Client: The target is a PaaI family thioesterase, with this sequence: MGIRILEATPDRVTCEWDVSDKHHQSYGIVHGGVHSGVVETIASLGAALAARPRRVVGLENSTSFIRAIRTGRLHAEALPITRGRTTQVWEASIRDEHEHLVALGRVRLLCLDAERPLG

The starting binder is this nanobody: QVQLQESGGGLVQAGGSLRLSCAASGRTSDVFQMGWFRQAPGKEREFVATIYTFNDNTYYTDSVKGRFTISRDNAKNTVYLQMNSLKPDDTAVYYCAAALNVRLGDLLPSDIAYWGQGTQVTVSS

Predicted starting complex, target first:
């Protein structure tokens, strides 16, 4: 699944993608894991841009799946709630082409020292 | 401009291991995703593994899951592919790749802004 990053700054990350059959679960609707994955990705990117040169790791991803969707283009936006020295919280929303809310997630991230390896 | 330099290819017996390295230099701050592709003779270049530079999350094609591990050394701007339990079907030229955008799941050749020169991996039976 390719997402197209439209904006990426420390204050806002936006992206879009097209829903396809690959994203469907049983009953022909999009798998919730897809939405959680996008939420984490754009929140992490925003947090990393804000924390440069430090790296970030996700601590918690709480995503609510609001509206089932089968086809169409989805648009996602991540905005910071807090950008602390050690942790950040970002909120990301996913909307369909009619601006109906499809999913809403909150991601808490840990900012690591730039010299510390991950993993 | 980003330059990618690969190393670590070679000849190995089936069941063996190799570790590929890809050193990135130049303007790397805009590279959001790196990965490995491979191309066997007469086949299209296919995705192997990817890592996101901002959080080090990874994704693998199904045929290498559990056998290959992609990792990154931030201080050296280097990406690694540890290949274990190698099979003759893994024989290919392996290419390091860098993207200026993000793709979740299988990375496509069309997503790639910069390619390495390729390194040959040959797995004998």
């Amino acid at each position: 699944m390719g997402i197209r990053i439209l904006e990426a700054t420390p204050d806002r990350v936006t992206c879009e993608w097209d829903v396809s059959d690959k994203h469907h679960q049983s009953y022909g609707i999009v798998h919730g894991g897809v939405h959680s994955g996008v939420v984490e990705t754009i929140a992490s990117l925003g947090a990393a841009l804000a924390a440069r040169p430090r790296r970030v790791v996700g601590l918690e991803n709480s995503t609510s799946f609001i509206r089932a969707i089968r086809t169409g283009r989805l648009h996602a936006e991540a905005l910071p709630i807090t950008r602390g020295r050690t942790t950040q919280v970002w909120e990301a929303s996913i909307r369909d082409e009619h601006e109906h809310l499809v999913a809403l997630g909150r991601v808490r991230l840990l900012c690591l020292d730039a010299e510390r390896p991950l993993g | 401009q980003v330059q990618l330099q690969e190393s670590g290819g070679g000849l190995v017996q089936a069941g063996g291991s190799l570790r590929l390295s890809c050193a990135a230099s130049g303007r790397t701050s805009d590279v959001f995703q790196m990965g490995w592709f491979r191309q066997a003779p007469g086949k299209e270049r296919e995705f192997v593994a990817t890592i996101y530079t901002f959080n080090d999350n990874t994704y693998y094609t199904d045929s290498v899951k559990g056998r290959f591990t992609i990792s990154r050394d931030n201080a050296k701007n280097t990406v690694y592919l540890q290949m274990n339990s190698l099979k003759p079907d893994d024989t290919a030229v392996y290419y390091c790749a860098a993207a200026l955008n993000v793709r979740l799941g299988d990375l496509l050749p069309s997503d790639i802004a910069y390619w390495g020169q390729g390194t040959q991996v040959t797995v004998s039976s």

Consultant: All structures and outcomes here are computed predictions, untested by experiment.

Client: Numbering sequentially along each chain, how does the binder mutation F54L compare with the starting design in affinity?

Consultant: It is predicted to fall far short. Binder F54, in CDR2, lies against the target's helical residues T41, S44 and L45, and with leucine the model finds no reliable binding position. Leucine is hydrophobic too, so the ring's size or flat shape probably matters. The starting design remains our template.

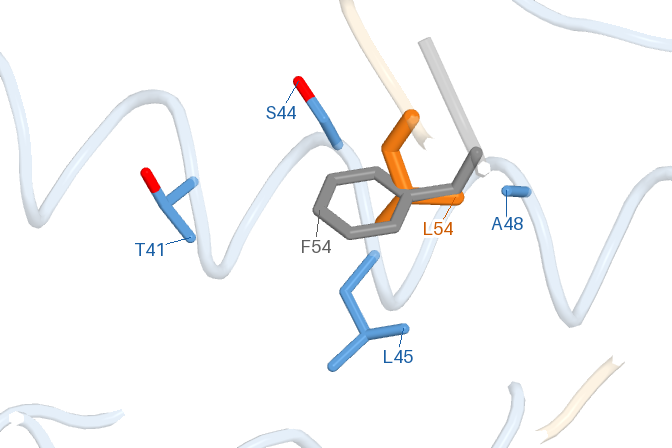
F54L beside target T41, S44, L45 and A48, with the old side chain gray, the new one orange and target residues blue. Only one of the repeated predictions is pictured each time, with dashes for its possible hydrogen bonds; only those that persist from model to model count as bonds in the text.

Client: Rank V102W with R103S against the template: which binds more strongly?

Consultant: The template, by a wide predicted margin. In its CDR3, V102 touches target I3 and I5, while R103 rests on target M1 and G2. The variant cannot be placed with confidence. Tryptophan may be too bulky, or serine too short, but this round cannot separate the two.

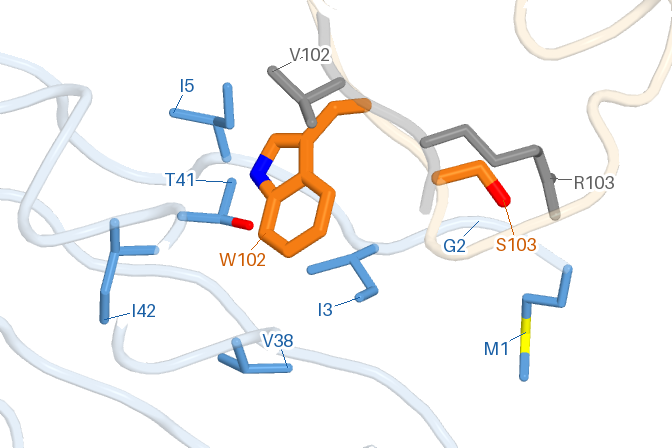
V102W and R103S with target M1, G2, I3 and I5.

Client: Would you rate F54Q as positive, negative or null for affinity?

Consultant: Strongly negative, the prediction says. Again, no dependable arrangement replaces the one in which the ring meets target T41, S44 and L45. A flexible, polar amide is probably a poor cover for that stretch of helix.

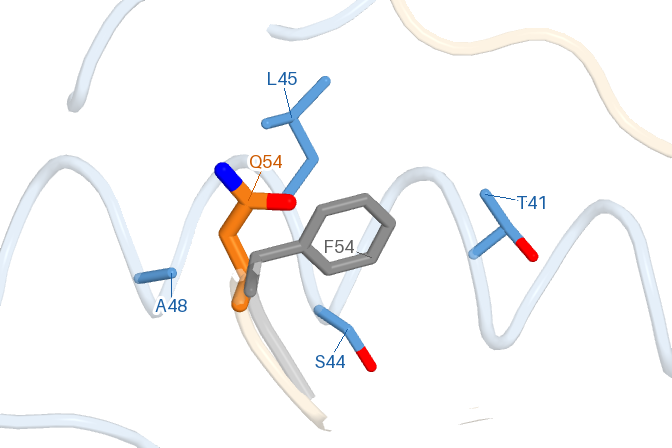
F54Q with target T41, S44, L45 and A48.

Client: Does N55I with V102Y cost us anything in binding?

Consultant: Yes, a great deal of predicted binding is lost. Binder N55 lies against target S44, and binder V102 against target I3 and I5, but the variant has no convincing docked structure. Both rounds with an aromatic residue at 102 fare badly, which suggests crowding, although each includes a second mutation.

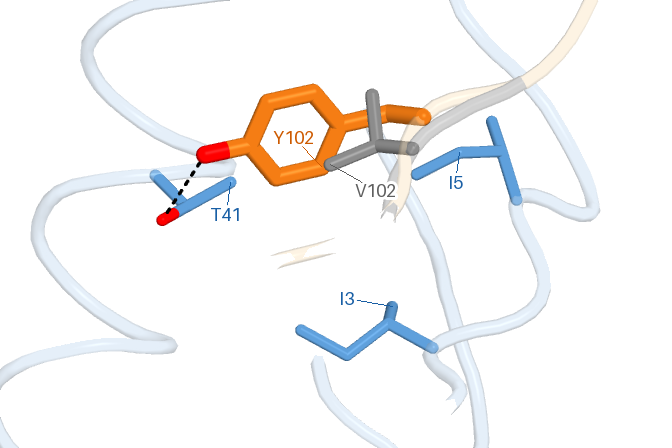
V102Y with target I3, I5 and T41.

Client: Is binding better after Y52F with V102I, or not?

Consultant: Far better, as modelled. Where valine leans on target I3 and I5, binder I102 makes a backbone-to-backbone hydrogen bond with I3 and sits against I5 and T41. Binder Y52 has no stable contact, whereas F52 grazes target T41. Elsewhere, binder F32 gains target I5, binder L104 gains target G37, and binder R72 is no longer near the similarly positive target R55.

Isoleucine keeps valine's strand-friendly branching and adds a carbon, which may fill the space between the target's strand and helix. Neither mutation can take sole credit, and both enter the template.

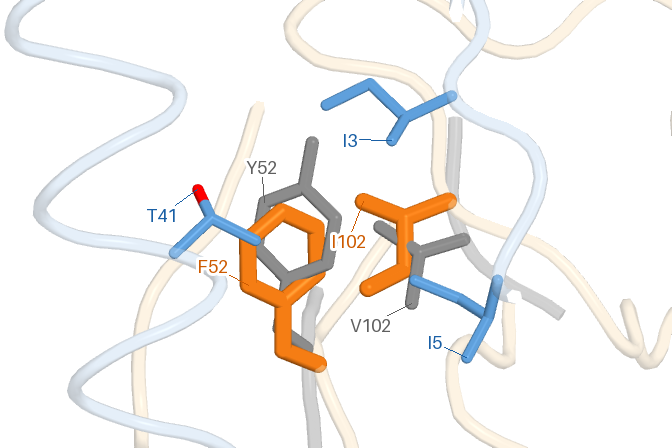
V102I and Y52F with target I3, I5 and T41.

Client: F54N with N101D: keep or toss, binding-wise?

Consultant: Toss; predicted binding worsens sharply. In the template, F54 covers target T41, S44 and L45, while N101 touches target R4 and hydrogen-bonds to the backbone of target I5. The variant finds no trustworthy placement. Earlier rounds make the missing ring a likely cause, though N101D may contribute.

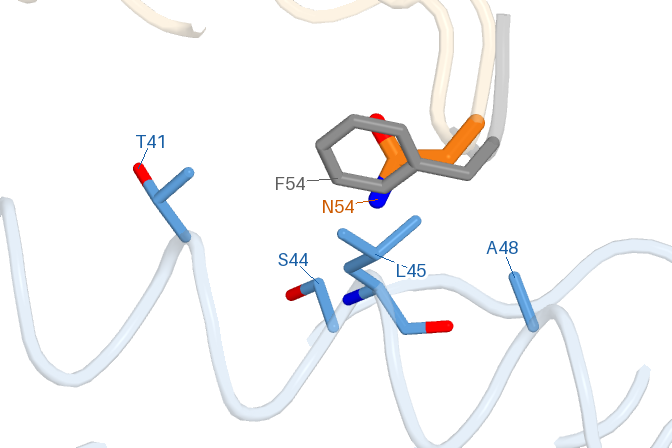
F54N with target T41, S44, L45 and A48.

Client: How does F32Y with R103W compare with the template in affinity?

Consultant: It falls far short in the prediction. Binder Y32 keeps target L45 but loses I5, and binder W103 keeps target G2 but loses M1. Binder N101 also loses its hold on target R4 and I5, and binder N74 its hydrogen bond to the target P53 backbone, although binder N55 gains target S44. The grip on the target's first residues seems to loosen, through either mutation or both.

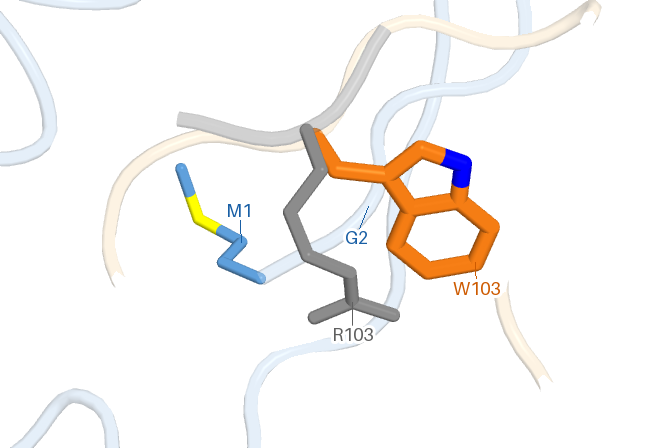
R103W with target M1 and G2.

Client: Which binds more strongly, L104T or the template?

Consultant: The template is expected to bind much more strongly. Its L104 nestles among target M1, I3, G37, V38 and T41. Threonine keeps the backbone hydrogen bond with M1 and adds another bond to that backbone, but gives up all the packing. An extra hydrogen bond apparently cannot make up for leaving a largely nonpolar pocket unfilled.

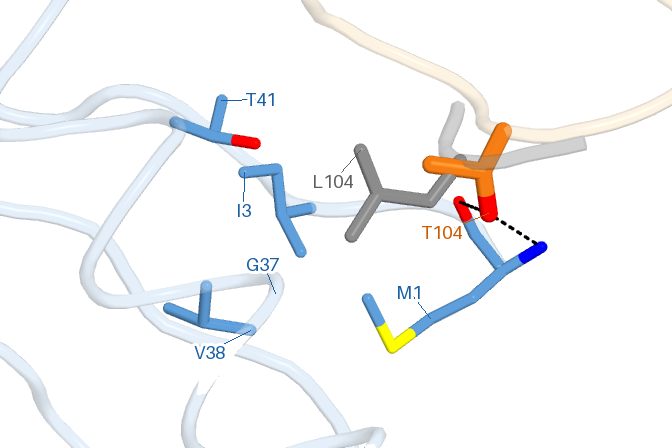
L104T with target M1, I3, G37, V38 and T41.

Client: Rate N57S with N101D as positive, negative or null for affinity.

Consultant: Negative, going by the prediction. Binder position 57 makes no lasting target contact with either side chain. Binder D101, like the asparagine, touches target R4 and hydrogen-bonds to the backbone of target I5. The contacts do not explain the loss, and placing an acid beside R4 yields no modelled salt bridge.

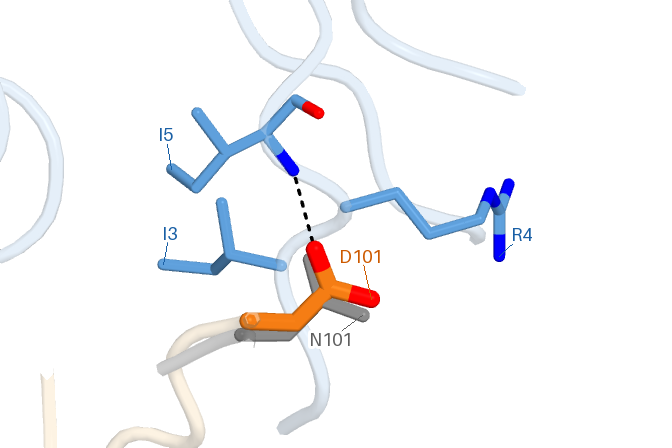
N101D with target I3, R4 and I5.

Client: Do we pay anything in binding for N101M with I102A?

Consultant: Yes, the computed loss is large. Binder M101 touches target G2 instead of R4 and lacks the hydrogen bond to target I5. Binder A102 keeps the backbone bond with target I3 and rests against it, but no longer reaches I5 or T41. Binder N55 picks up target S44. Backbone pairing seems insufficient without the surrounding side-chain contacts, though each mutation's share is unknown.

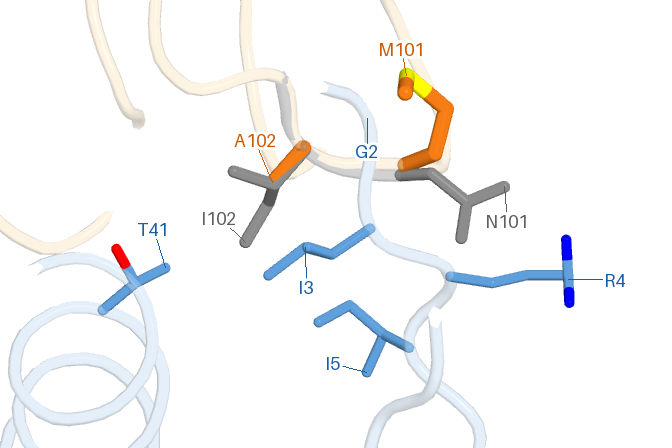
I102A and N101M with target G2, I3, R4, I5 and T41.

Client: Does binding improve with F32K, or not?

Consultant: No, it is predicted to be worse. Binder F32, in CDR1, bridges target I5 and L45, whereas lysine reaches only L45. Binder N55 gains packing and a hydrogen bond with target S44, but binder N101 loses target R4, and binder R72 again approaches the like-charged target R55. A charged chain probably suits this greasy patch less well than a ring.

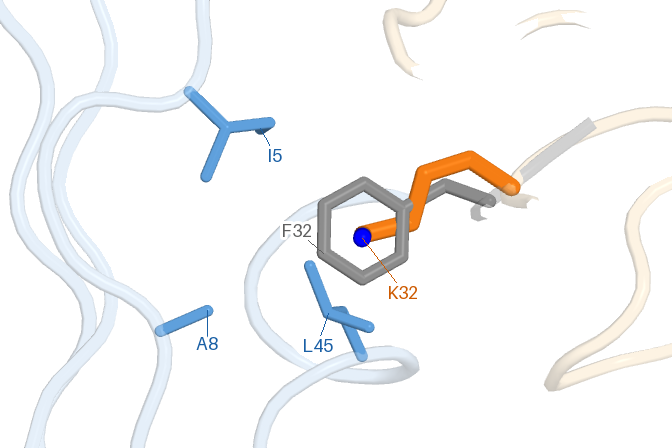
F32K with target I5, A8 and L45.

Client: R103K with L104Y: keep or toss?

Consultant: Toss; modelled binding drops steeply. Binder K103 retains target G2 but not M1. Binder Y104 keeps its packing and backbone bond with target M1 and hydrogen-bonds to target T41, yet loses leucine's snug fit against I3, G37, V38 and T41. As with threonine, a polar bond replaces nonpolar packing, although the lysine could also be responsible.

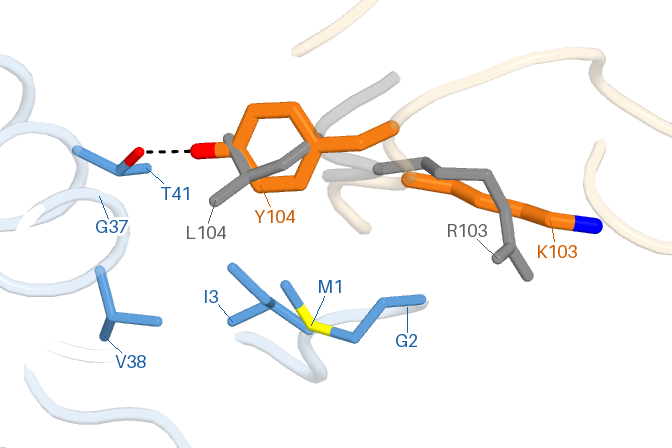
L104Y and R103K with target M1, G2, I3, G37, V38 and T41.

Client: I would like to know how L100K compares with the template in affinity.

Consultant: It is predicted to outperform the template. Binder L100 has no persistent target contact, while lysine just brushes target I5, and binder F32 now also reaches target A8. No salt bridge appears, so the benefit may be indirect, perhaps a small adjustment of the loop that seats F32 better. L100K joins Y52F and V102I in the template.

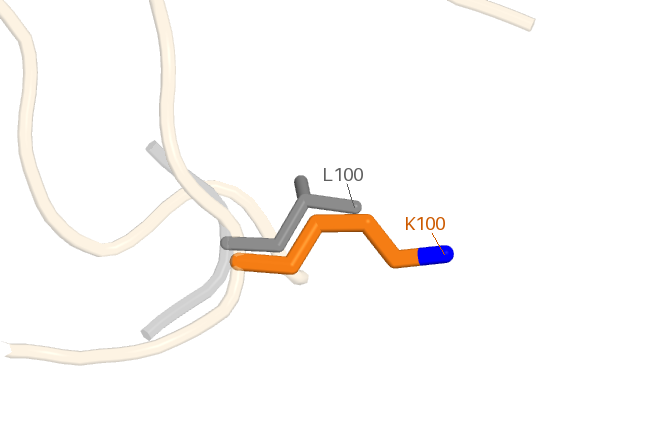
L100K, with no target residue near enough to be drawn.

Client: Rank F32R against that template: which is stronger?

Consultant: The template binds more strongly in the model. Its F32 spans target I5, A8 and L45, and arginine retains only L45. Binder L104 also loses target T41, and binder R72 comes near target R55. This echoes the lysine round and supports a preference for a nonpolar side chain here.

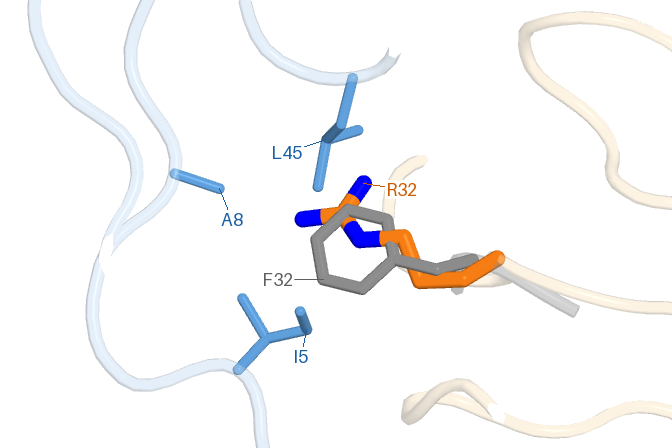
F32R with target I5, A8 and L45.

Client: Is I102Y positive, negative or null for affinity?

Consultant: Heavily negative, as computed. The binder shifts on the target: residue 102 now pairs its backbone with target I5 instead of I3, and touches L45 instead of T41. Binder D30 gains a salt bridge with target R52, binder F52 settles on target T41, and binder F32 moves from target I5 and A8 to L49. Binder N101 loses target R4. Tyrosine probably cannot fit where isoleucine does, and the new contacts do not compensate.

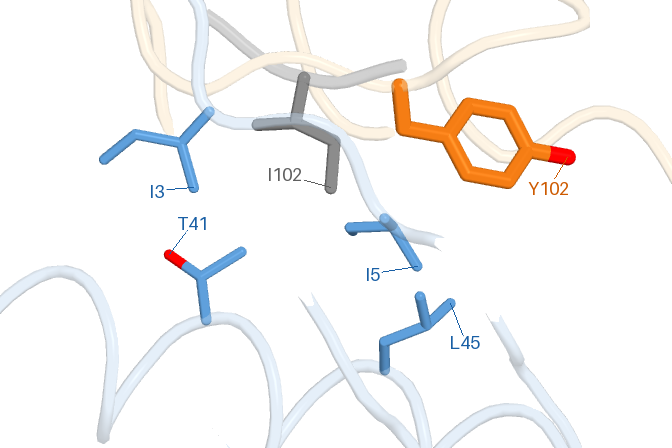
I102Y with target I3, I5, T41 and L45.

Client: Does F54T cost us any binding?

Consultant: Yes, a large loss is predicted. Binder F54 lies on target S44 and L45 in this template, while threonine meets L45 and A48. The effect spreads: binder F32, I102 and L104 lose target A8, I5 and T41, respectively. With leucine and glutamine also faring poorly, the ring seems to help seat the whole interface.

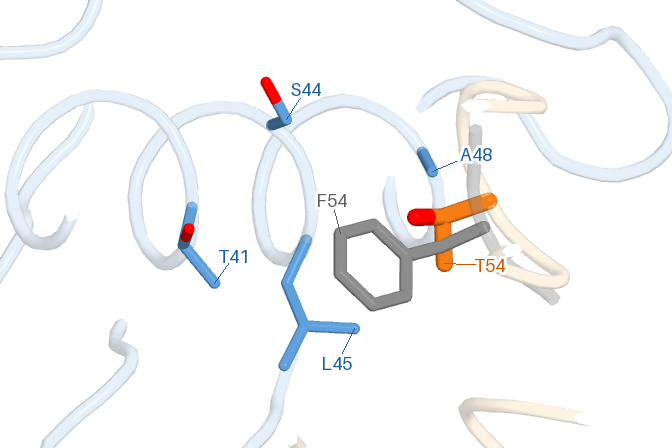
F54T with target T41, S44, L45 and A48.

Client: Is binding better after R103K alone, or not?

Consultant: Not better; it is predicted to be far worse. Lysine keeps target G2 but loses M1, and binder F32 loses target A8. The positive charge is preserved, so arginine's reach or flat tip probably matters. This mutation could also account for the earlier loss alongside L104Y, leaving that tyrosine's own effect uncertain.

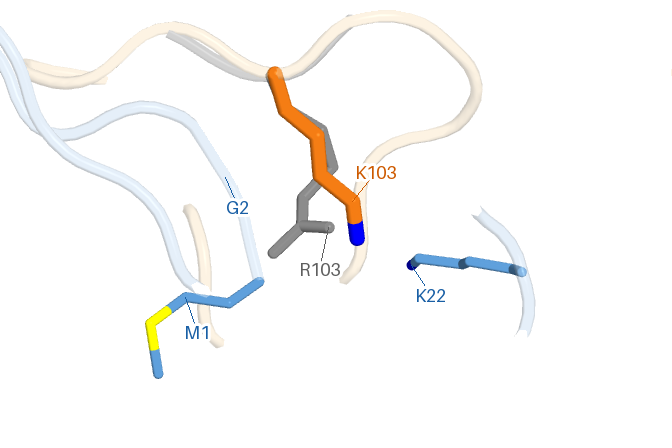
R103K with target M1, G2 and K22.

Client: Which design comes out best overall?

Consultant: The one carrying Y52F, L100K and V102I. It is predicted to bind far better than the starting design, with a confidently modelled interface. Its sequence is: QVQLQESGGGLVQAGGSLRLSCAASGRTSDVFQMGWFRQAPGKEREFVATIFTFNDNTYYTDSVKGRFTISRDNAKNTVYLQMNSLKPDDTAVYYCAAAKNIRLGDLLPSDIAYWGQGTQVTVSS

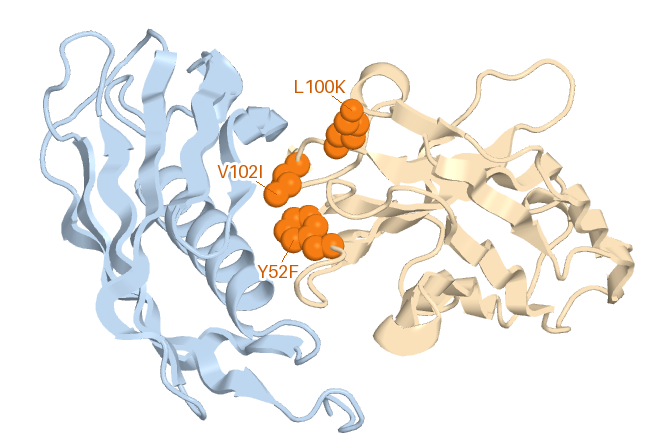
The whole final complex, with the target pale blue, the binder pale orange and the side chains that differ from the start as orange spheres.

Client: What does this target want from a binder?

Consultant: The predictions favor a CDR3 that pairs its backbone with target M1 and I3 and fills the space between strand and helix with medium-sized, branched hydrophobic side chains, namely I102 and L104. Around these, they favor arginine at binder 103, lying over target M1 and G2, and asparagine at binder 101, bonding to the target I5 backbone, though 101 is never changed alone. Lysine is preferred to leucine at binder 100, while binder F52 is supported only together with I102.

They also favor two phenylalanine anchors: binder F32 across target I5, A8 and L45, and binder F54 on target S44 and L45. Binder D56 adds a salt bridge to target R55, and binder N74 a hydrogen bond to the target P53 backbone, but no round tests either.

On the binder, the predictions argue against positive charge at 32, losing the ring at 54, a bulky aromatic at 102, lysine as a stand-in at 103 and a small polar residue at 104. In these models, new hydrogen bonds or salt bridges do not repay the loss of well-fitted nonpolar packing.